Biochemist: The target is an Acinetobacter protein of the tRNA_anti-like family, possibly just one domain of it. The binder is an antibody Fv, numbered sequentially along each chain.

Target: MIKKIILSLLLLQSTAIFAKTVQLDELYQRYSEADYSSLELAEYNTEVDFQAIVSALDENIEGGVLLEVAGLKDSTTALARVVPVDTAAAQFSQLQEGQKVHLKCTVEMASGSEYLSLGECAVK

Starting design: VH: QVQLQQSGPELVKPGVSVKISCKASGYTFTRYSMYWVKQRPGQGLEWIGWIIPPDGKTKYNEKFKGKATLTADTSSSTASMQLSSLTSEDSAVYFCARTDDGESPYWGQGTSVTVSS VL: DIVLTQSPASLAVSLGQRATISCRASESLDPGYNVAVNWYQQKPGQPPKLLIYRVSRLLSGIPARFSGSGSRTDFTLTINPVEADDVATYYCQQILKLPLTFGSGTKLEIK

Predicted complex (target, then binder):
Amino acid sequence: MIKKIILSLLLLQSTAIFAKTVQLDELYQRYSEADYSSLELAEYNTEVDFQAIVSALDENIEGGVLLEVAGLKDSTTALARVVPVDTAAAQFSQLQEGQKVHLKCTVEMASGSEYLSLGECAVK
Amino acid sequence: QVQLQQSGPELVKPGVSVKISCKASGYTFTRYSMYWVKQRPGQGLEWIGWIIPPDGKTKYNEKFKGKATLTADTSSSTASMQLSSLTSEDSAVYFCARTDDGESPYWGQGTSVTVSS
Amino acid sequence: DIVLTQSPASLAVSLGQRATISCRASESLDPGYNVAVNWYQQKPGQPPKLLIYRVSRLLSGIPARFSGSGSRTDFTLTINPVEADDVATYYCQQILKLPLTFGSGTKLEIK
Repeated sequence: MIKKIILSLLLLQSTAIFAKTVQLDELYQRYSEADYSSLELAEYNTEVDFQAIVSALDENIEGGVLLEVAGLKDSTTALARVVPVDTAAAQFSQLQEGQKVHLKCTVEMASGSEYLSLGECAVK
Repeated sequence: QVQLQQSGPELVKPGVSVKISCKASGYTFTRYSMYWVKQRPGQGLEWIGWIIPPDGKTKYNEKFKGKATLTADTSSSTASMQLSSLTSEDSAVYFCARTDDGESPYWGQGTSVTVSS
Repeated sequence: DIVLTQSPASLAVSLGQRATISCRASESLDPGYNVAVNWYQQKPGQPPKLLIYRVSRLLSGIPARFSGSGSRTDFTLTINPVEADDVATYYCQQILKLPLTFGSGTKLEIK
């Protein structure tokens, strides 16, 4: 009985899907080498977990919160545009340029954009 | 405040080339890609390709390879398209459009090209 | 190439009524999150105007009477209620696969 309960708990844990940890600089490099198409990325439409530097706080085309972020190798060069999940929008609005953040985002469609598009983002 | 100002109408003979310009203002030109779209009367919209201004990388619809050449001049914030070896099939209105991750909220006014017999 | 077939090609609707415009893709556009279908309005002599992006997201400044829905191969633009200013041609667009393609277009008229 105890061994079956432990095995069932391990099976539940083994079926849990975790966000893939990536280096933003490396993900971006693959994006740019794929002719600026996120469709060529294995991470497309999946959650990724990464560290970044806030480059700017801006607005998207809906007038909502948009964050531009740089990788850790060069904090002056934005690599991605980041849109928070609705429940995190207020938290994102308080982030500061130059601040290091740990984000979990979905890799969204970007086609011909010089930036990665990362959505449904939350701060970890 | 974002504006895309295209060059004026072109009336040209078959076999020549034409260059259409698209001057951008109200935003940082190098931070957004430029799409080009063809519209023939009664035939809807066709995507020609895109250009990424910082490095000038292009992607073309295969239908337009050899017909269209896209360039960008970052010093003047101007994207351009050259159409070569014009035929009557090239008579259309051509648009530039700034892309925001694939959607295009800002369009130029269009440039009419008429290839006369 | 992904073909987007719109129906009807032409639609006449009374003021204050609902207009429904269909866009069907020749293959599934996205079986999951992040579906990439846009809707544009175009009036004669004007460039296309973005209304809806990513299937259902309303661009800032576009009236709430415009809405979008759909998944996989079937997408819909709904205008409710229709107003006189809505007389135009409407195009869907997919940005999921190259070459990027537009729908065949639907002309909306008032009865």

What is the site like?

Structural biologist: It is largely loops and strands, with acidic side chains around hydrophobic ones such as Ile61 and Met109. I call binder residues heavy or light; the rest are the target's. All structures and binding effects here are computed predictions, not experimental findings.

Biochemist: The starting design is our first incumbent. Heavy Ile52 rests against Glu114, and heavy Glu103 and Pro105 against Ile61. Is heavy Ile52→Tyr/Glu103→Ala/Pro105→Asp enhancing, neutral or detrimental?

Structural biologist: Detrimental, by prediction. No reliable binding arrangement emerges, so contacts cannot tell us which substitution is responsible.

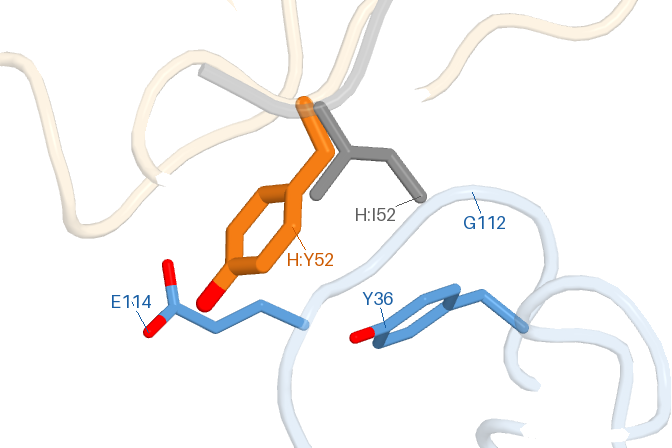
Heavy Ile52→Tyr laid onto the earlier pose near Tyr36, Gly112 and Glu114, with old side chains gray, new ones orange and target residues blue. Throughout, dashed lines are the polar contacts of just the one model drawn; some don't hold up in repeat predictions, and the text doesn't count them.

Biochemist: What is the net effect of heavy Ile52→Phe with light Arg57→Ser? That arginine only grazes Glu62 and Glu108.

Structural biologist: A predicted gain, making this the incumbent. Heavy Phe52 still lies against Glu114, while light Ser57 has no lasting contact. The ring may offer a broader packing surface, but either substitution could be responsible.

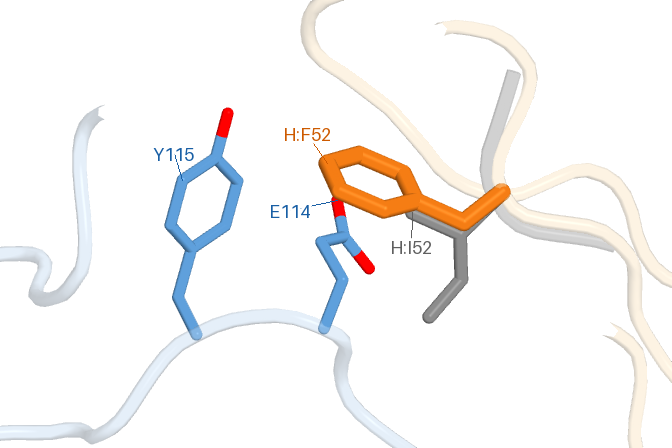
Heavy Ile52→Phe beside Glu114 and Tyr115, with the old binder laid onto the new pose.

Biochemist: Would heavy Phe52→Ile/Pro105→Asp with light Pro31→Val hurt? The heavy residues meet Glu114 and Ile61 respectively, and the light proline brushes Leu39 and Tyr44.

Structural biologist: Yes, it's predicted to hurt badly. The binder's placement becomes uncertain. Losing the ring may contribute, though replacing prolines could also loosen the loops.

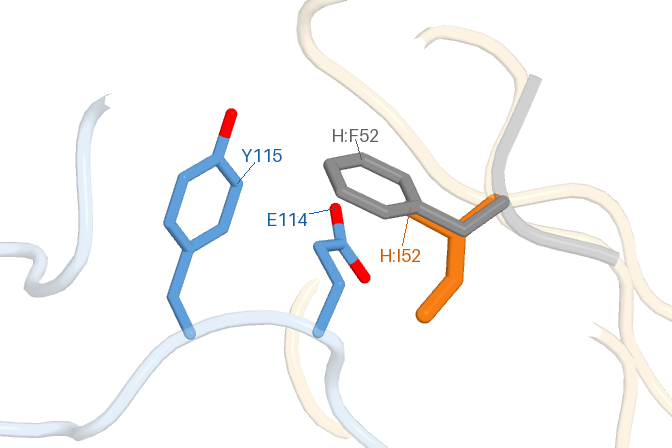
Heavy Phe52→Ile laid onto the earlier pose beside Glu114 and Tyr115.

Biochemist: Heavy Ser33 hydrogen-bonds to Glu114, while heavy Thr30 skims Tyr115 and light Tyr33 skims Asn45. Is heavy Thr30→Arg/Ser33→His with light Tyr33→Phe a stronger binder?

Structural biologist: No, it is modelled as far weaker, with no trustworthy pose. Histidine might crowd the space where serine bonds, but this candidate doesn't isolate that.

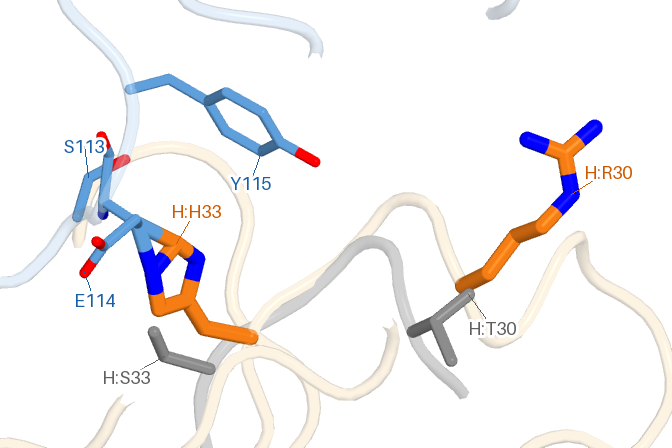
Heavy Thr30→Arg/Ser33→His near Ser113, Glu114 and Tyr115.

Biochemist: Light Ile95, in CDR-L3, sits against Met109. Weaker or stronger with light Ile95→Val?

Structural biologist: Weaker in the prediction, and the pose is unsettled. Valine is just one methyl group smaller, which suggests that this hydrophobic contact needs isoleucine's reach.

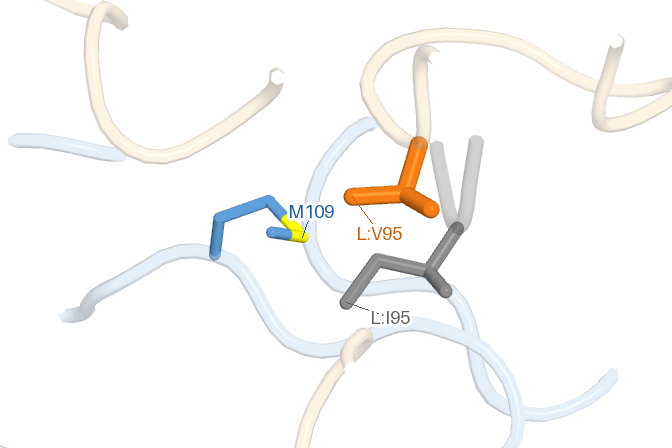
Light Ile95→Val beside Met109.

Biochemist: How would you classify heavy Pro105→Met with light Asn34→Leu? The proline leans on Ile61, and the asparagine only just reaches Glu108 and Met109.

Structural biologist: As strongly detrimental to predicted affinity. Without a dependable complex I can't assign a cause, but adding hydrophobic side chains near hydrophobic target residues seems not to be enough.

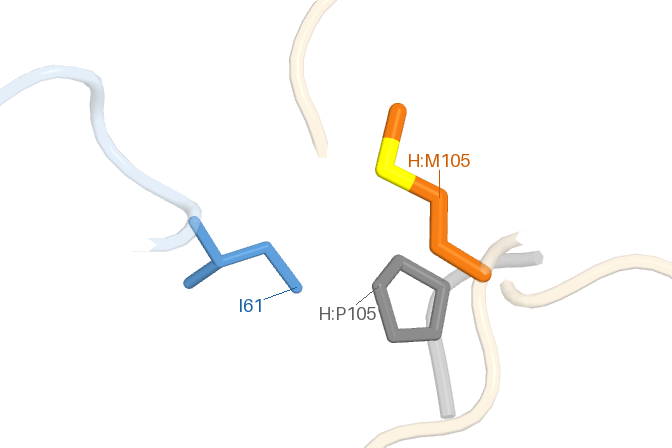
Heavy Pro105→Met beside Ile61.

Biochemist: Heavy Pro54, in CDR-H2, makes no consistent contact. What does heavy Pro54→Arg do to binding overall?

Structural biologist: It gives a computed gain and becomes the incumbent. Heavy Arg54 hydrogen-bonds to the backbone of Ala78, and heavy Lys59 now meets Tyr36. The long side chain probably spans a gap that proline cannot, and its charge should suit this acidic surface.

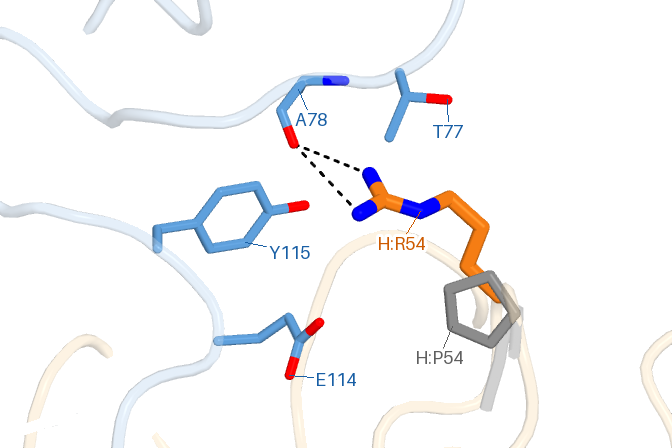
Heavy Pro54→Arg near Thr77, Ala78, Glu114 and Tyr115.

Biochemist: Light Pro31 now contacts Leu39, Tyr44 and Met109, light Tyr33 lies on Asn45, and light Leu100 hardly reaches Ser111. Would light Pro31→Ala/Tyr33→Asn/Leu100→Tyr do harm?

Structural biologist: No, it should help, and this candidate takes over. Light Ala31 keeps a backbone hydrogen bond to Tyr44 and packing with Met109, while light Asn33 has no stable partner. Light Tyr100 presses against Ser111 and bonds to its backbone. A hydroxyl that leucine lacks could explain the gain, though the three substitutions aren't separated.

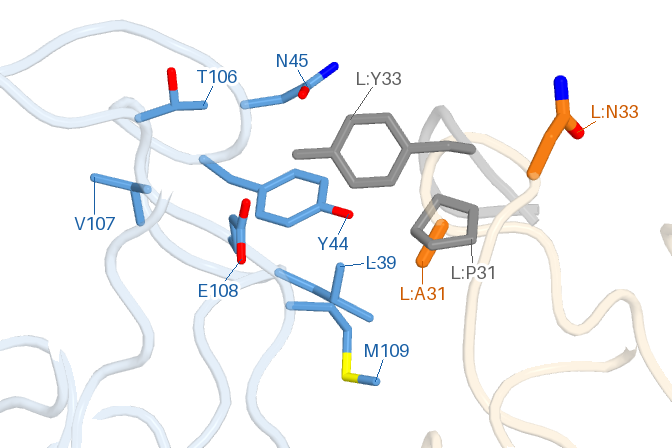
Light Pro31→Ala/Tyr33→Asn near Leu39, Tyr44, Asn45, Glu108 and Met109.

Biochemist: Heavy Asp100, in CDR-H3, has only glancing contact with Ile61. Does heavy Asp100→Tyr bind more strongly?

Structural biologist: No, it is predicted to be about equivalent, so the incumbent stays. Heavy Tyr100 nestles against Asn60, Ile61, Leu66 and Arg81, with backbone hydrogen bonds to Arg81 and Ser113. Those extra contacts don't account for the unchanged result.

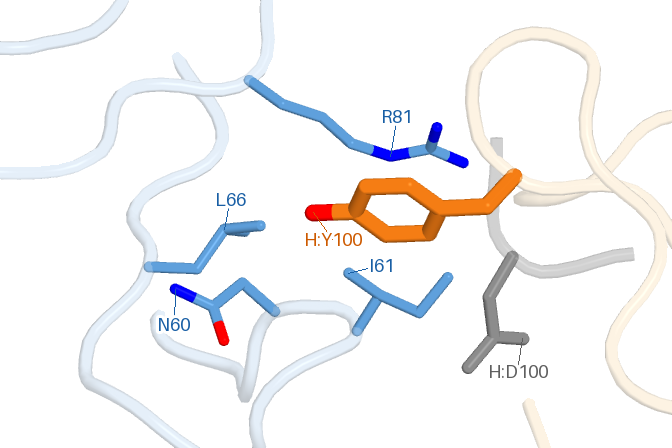
Heavy Asp100→Tyr among Asn60, Ile61, Leu66 and Arg81.

Biochemist: Weaker or stronger with heavy Ser33→Pro/Asp100→Tyr/Pro105→Asp? The serine now just brushes Glu114, the aspartate grazes Ile61, and the proline rests on Ile61.

Structural biologist: Stronger, as modelled, and it is the new incumbent. Heavy Pro33 fits against Ser113 and Glu114, heavy Tyr100 against Asn60, Ile61 and Arg81, and heavy Asp105 scarcely meets Ile61. Heavy Tyr35 gains bonds to the backbone of Ser111 and Gly112, though heavy Tyr32 loses Asp58 and Arg81.

Since heavy Tyr100 alone is neutral, its partners probably matter, perhaps through proline shaping CDR-H1. Heavy Asp105 also appears in losing candidates, so its own effect is unclear.

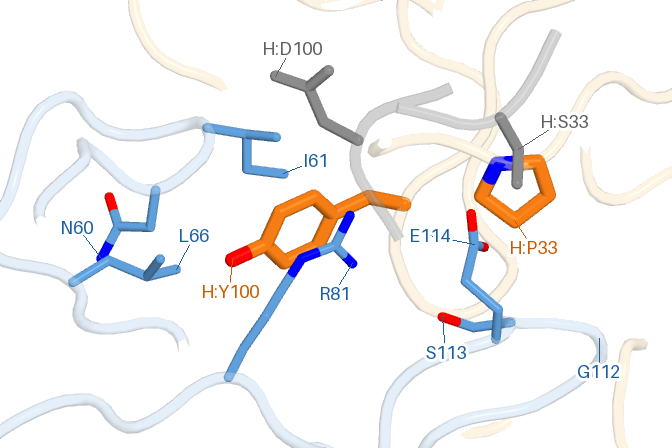
Heavy Ser33→Pro/Asp100→Tyr near Asn60, Ile61, Arg81, Ser113 and Glu114.

Biochemist: Neither heavy Ser104 nor light Asn34 has a persistent contact in this incumbent. Is heavy Ser104→Ala with light Asn34→Asp enhancing, neutral or detrimental?

Structural biologist: Predicted to be detrimental. Heavy Ala104 stays out of contact, while light Asp34 bonds to Tyr44 and touches Met109. However, light Asn33 loses a hydrogen bond it makes to Tyr44 in the incumbent, and heavy Tyr35 loses its bonds to Ser111 and Gly112. The exchange may be a poor one.

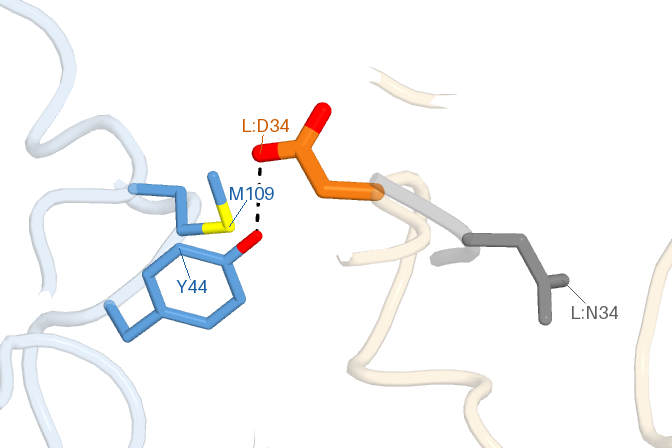
Light Asn34→Asp beside Tyr44 and Met109.

Biochemist: And the net effect of heavy Ser104→Ala with light Asn34→Asp/Ile95→Val? That isoleucine lies against Met109 and Ser111, with a backbone bond to Ser111.

Structural biologist: A computed loss. Light Val95 keeps the bond but gives up the packing, consistent with its shorter reach. Light Asp34 bonds to Tyr44 and the Met109 backbone, and heavy Arg54 gains a salt bridge with Glu114. These apparently don't compensate, and heavy Tyr35 again loses its bonds.

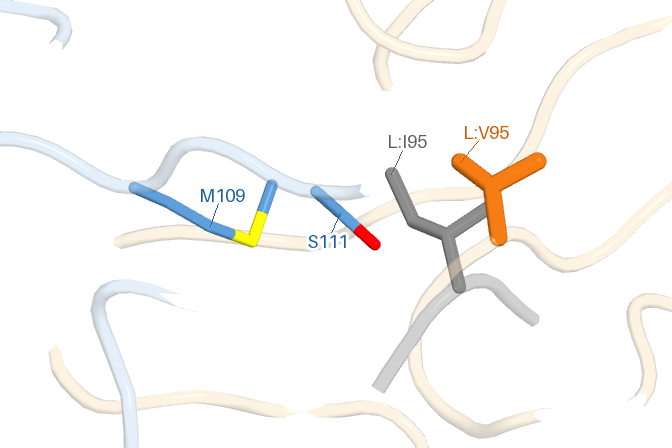
Light Ile95→Val beside Met109 and Ser111.

Biochemist: Would light Asn34→Asp/Ile95→Val/Leu98→Thr hurt? The first two start as before, and the leucine sits against Asp35.

Structural biologist: Yes, it's expected to. Light Thr98 hydrogen-bonds to Asp35, but light Val95 again lacks the packing, light Asp34 only skims Leu39 and Tyr44, and light Asn33 loses its Tyr44 bond. Any benefit from threonine could be masked.

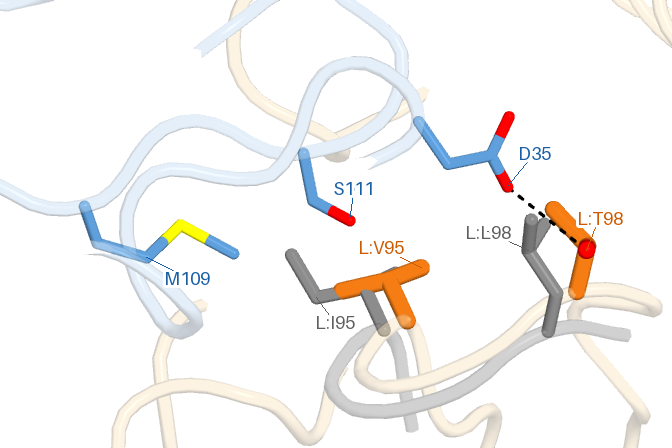
Light Ile95→Val/Leu98→Thr near Asp35, Met109 and Ser111.

Biochemist: Heavy Glu103 contacts Ile61. Is heavy Glu103→Ala with light Asn34→Asp/Ile95→Val stronger than the incumbent?

Structural biologist: No, weaker by prediction. Heavy Ala103 hardly reaches Ile61, light Val95 retains only its backbone bond, and heavy Pro33 loses its packing on Ser113 and Glu114. Light Asp34 bonds to Tyr44 and Met109, but the lost packing plausibly outweighs that.

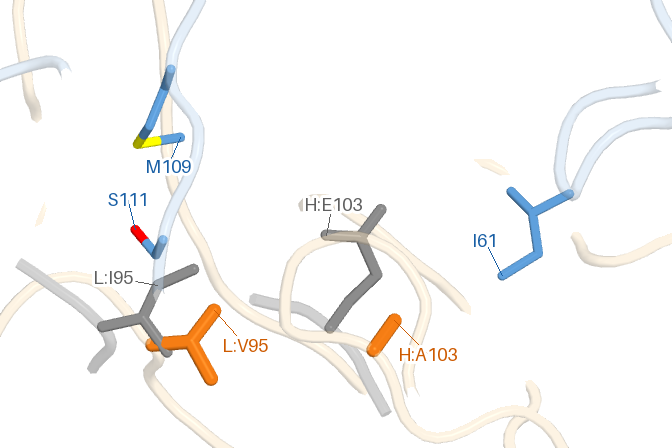
Heavy Glu103→Ala and light Ile95→Val near Ile61, Met109 and Ser111.

Biochemist: Weaker or stronger with only light Asn34→Asp, replacing that unengaged asparagine?

Structural biologist: Weaker in the model. Light Asp34 bonds to and rests on Tyr44, while light Asn33 loses those same contacts and light Val35 loses Met109. It may displace useful neighbours, and its charge may sit poorly near Glu108. This substitution could therefore explain part of the losses in the other candidates carrying it.

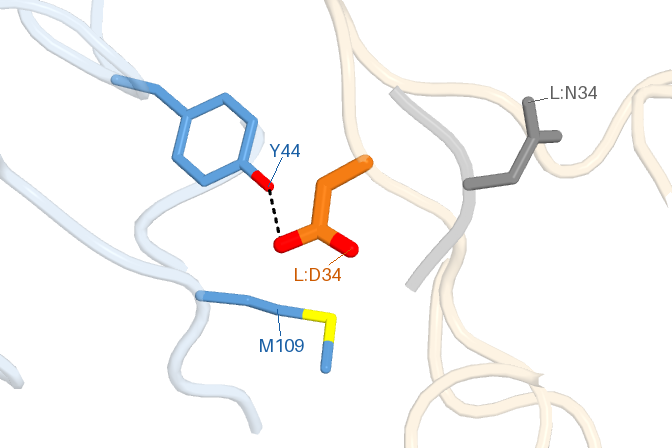
Light Asn34→Asp near Tyr44 and Met109.

Biochemist: How do you classify heavy Pro33→Phe with light Ser60→Tyr/Ile95→Val? The proline lies on Ser113 and Glu114, the serine grazes Glu62, and the isoleucine meets Met109 and Ser111.

Structural biologist: Severely detrimental, as predicted, and the binder shifts position. Heavy Phe33 contacts Tyr36, Gly112 and Ser113, light Tyr60 finds no steady partner, and light Val95 keeps just its backbone bond. Heavy Arg31 trades its Asp58 salt bridge for Glu114 and ends up near the like-charged Arg81. The ring may be too bulky, as histidine may be at that position, though neither is tested alone.

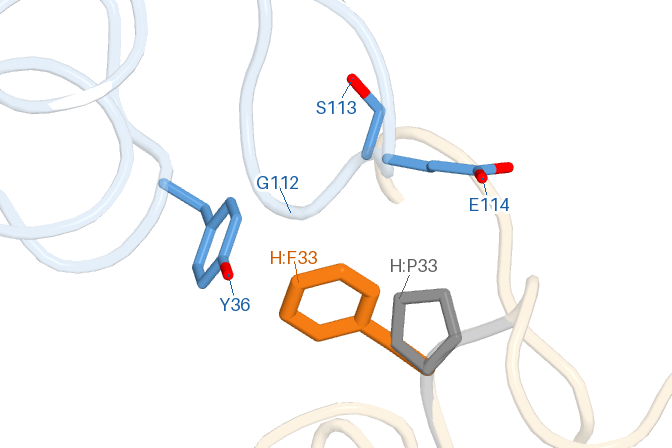
Heavy Pro33→Phe near Tyr36, Gly112, Ser113 and Glu114, with the old binder laid onto the new pose.

Biochemist: Which design is best overall?

Structural biologist: The incumbent, carrying heavy Ser33→Pro/Ile52→Phe/Pro54→Arg/Asp100→Tyr/Pro105→Asp and light Pro31→Ala/Tyr33→Asn/Arg57→Ser/Leu100→Tyr. Its predicted binding is far better than the starting design's, and its interface is modelled with confidence.

Final design: VH: QVQLQQSGPELVKPGVSVKISCKASGYTFTRYPMYWVKQRPGQGLEWIGWIFPRDGKTKYNEKFKGKATLTADTSSSTASMQLSSLTSEDSAVYFCARTYDGESDYWGQGTSVTVSS VL: DIVLTQSPASLAVSLGQRATISCRASESLDAGNNVAVNWYQQKPGQPPKLLIYRVSSLLSGIPARFSGSGSRTDFTLTINPVEADDVATYYCQQILKLPYTFGSGTKLEIK

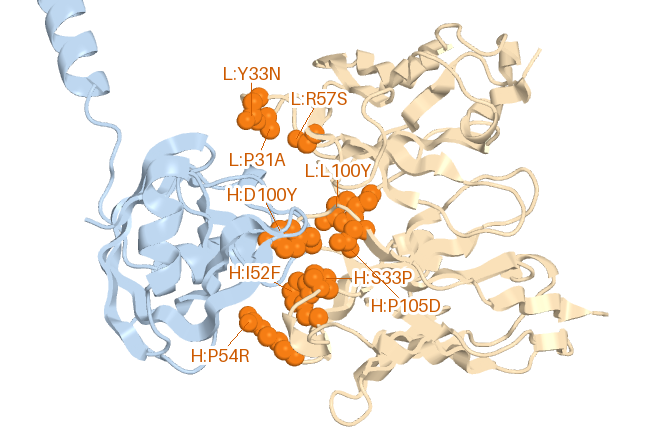
The final complex, with the target pale blue, the binder pale orange and side chains that differ from the start as orange spheres.

Biochemist: So what does this target want from a binder?

Structural biologist: The predictions favor a close fit around its loop from Met109 to Glu114. Light Ile95 supplies hydrophobic packing on Met109, heavy Trp50 and Phe52 lay rings against Gly112 and Tyr36, and heavy Tyr35 and light Tyr100 offer hydroxyls to the loop's backbone. Compact heavy Pro33 sits against Ser113 and Glu114.

Around that core, they favor long, basic heavy Arg54 reaching the Ala78 backbone. The model also pairs heavy Arg31 with Asp58 and Glu68, heavy Lys59 with Asp35, and heavy Asp101 with Arg81, though no candidate tests those charges. Heavy Tyr100 and Glu103 cover Ile61, with the tyrosine part of a gain only in combination.

They disfavor valine at light 95 and aspartate at light 34, each weaker on its own, and more tentatively bulky rings at heavy 33. A new contact is not enough to justify a substitution, especially when neighbours lose theirs.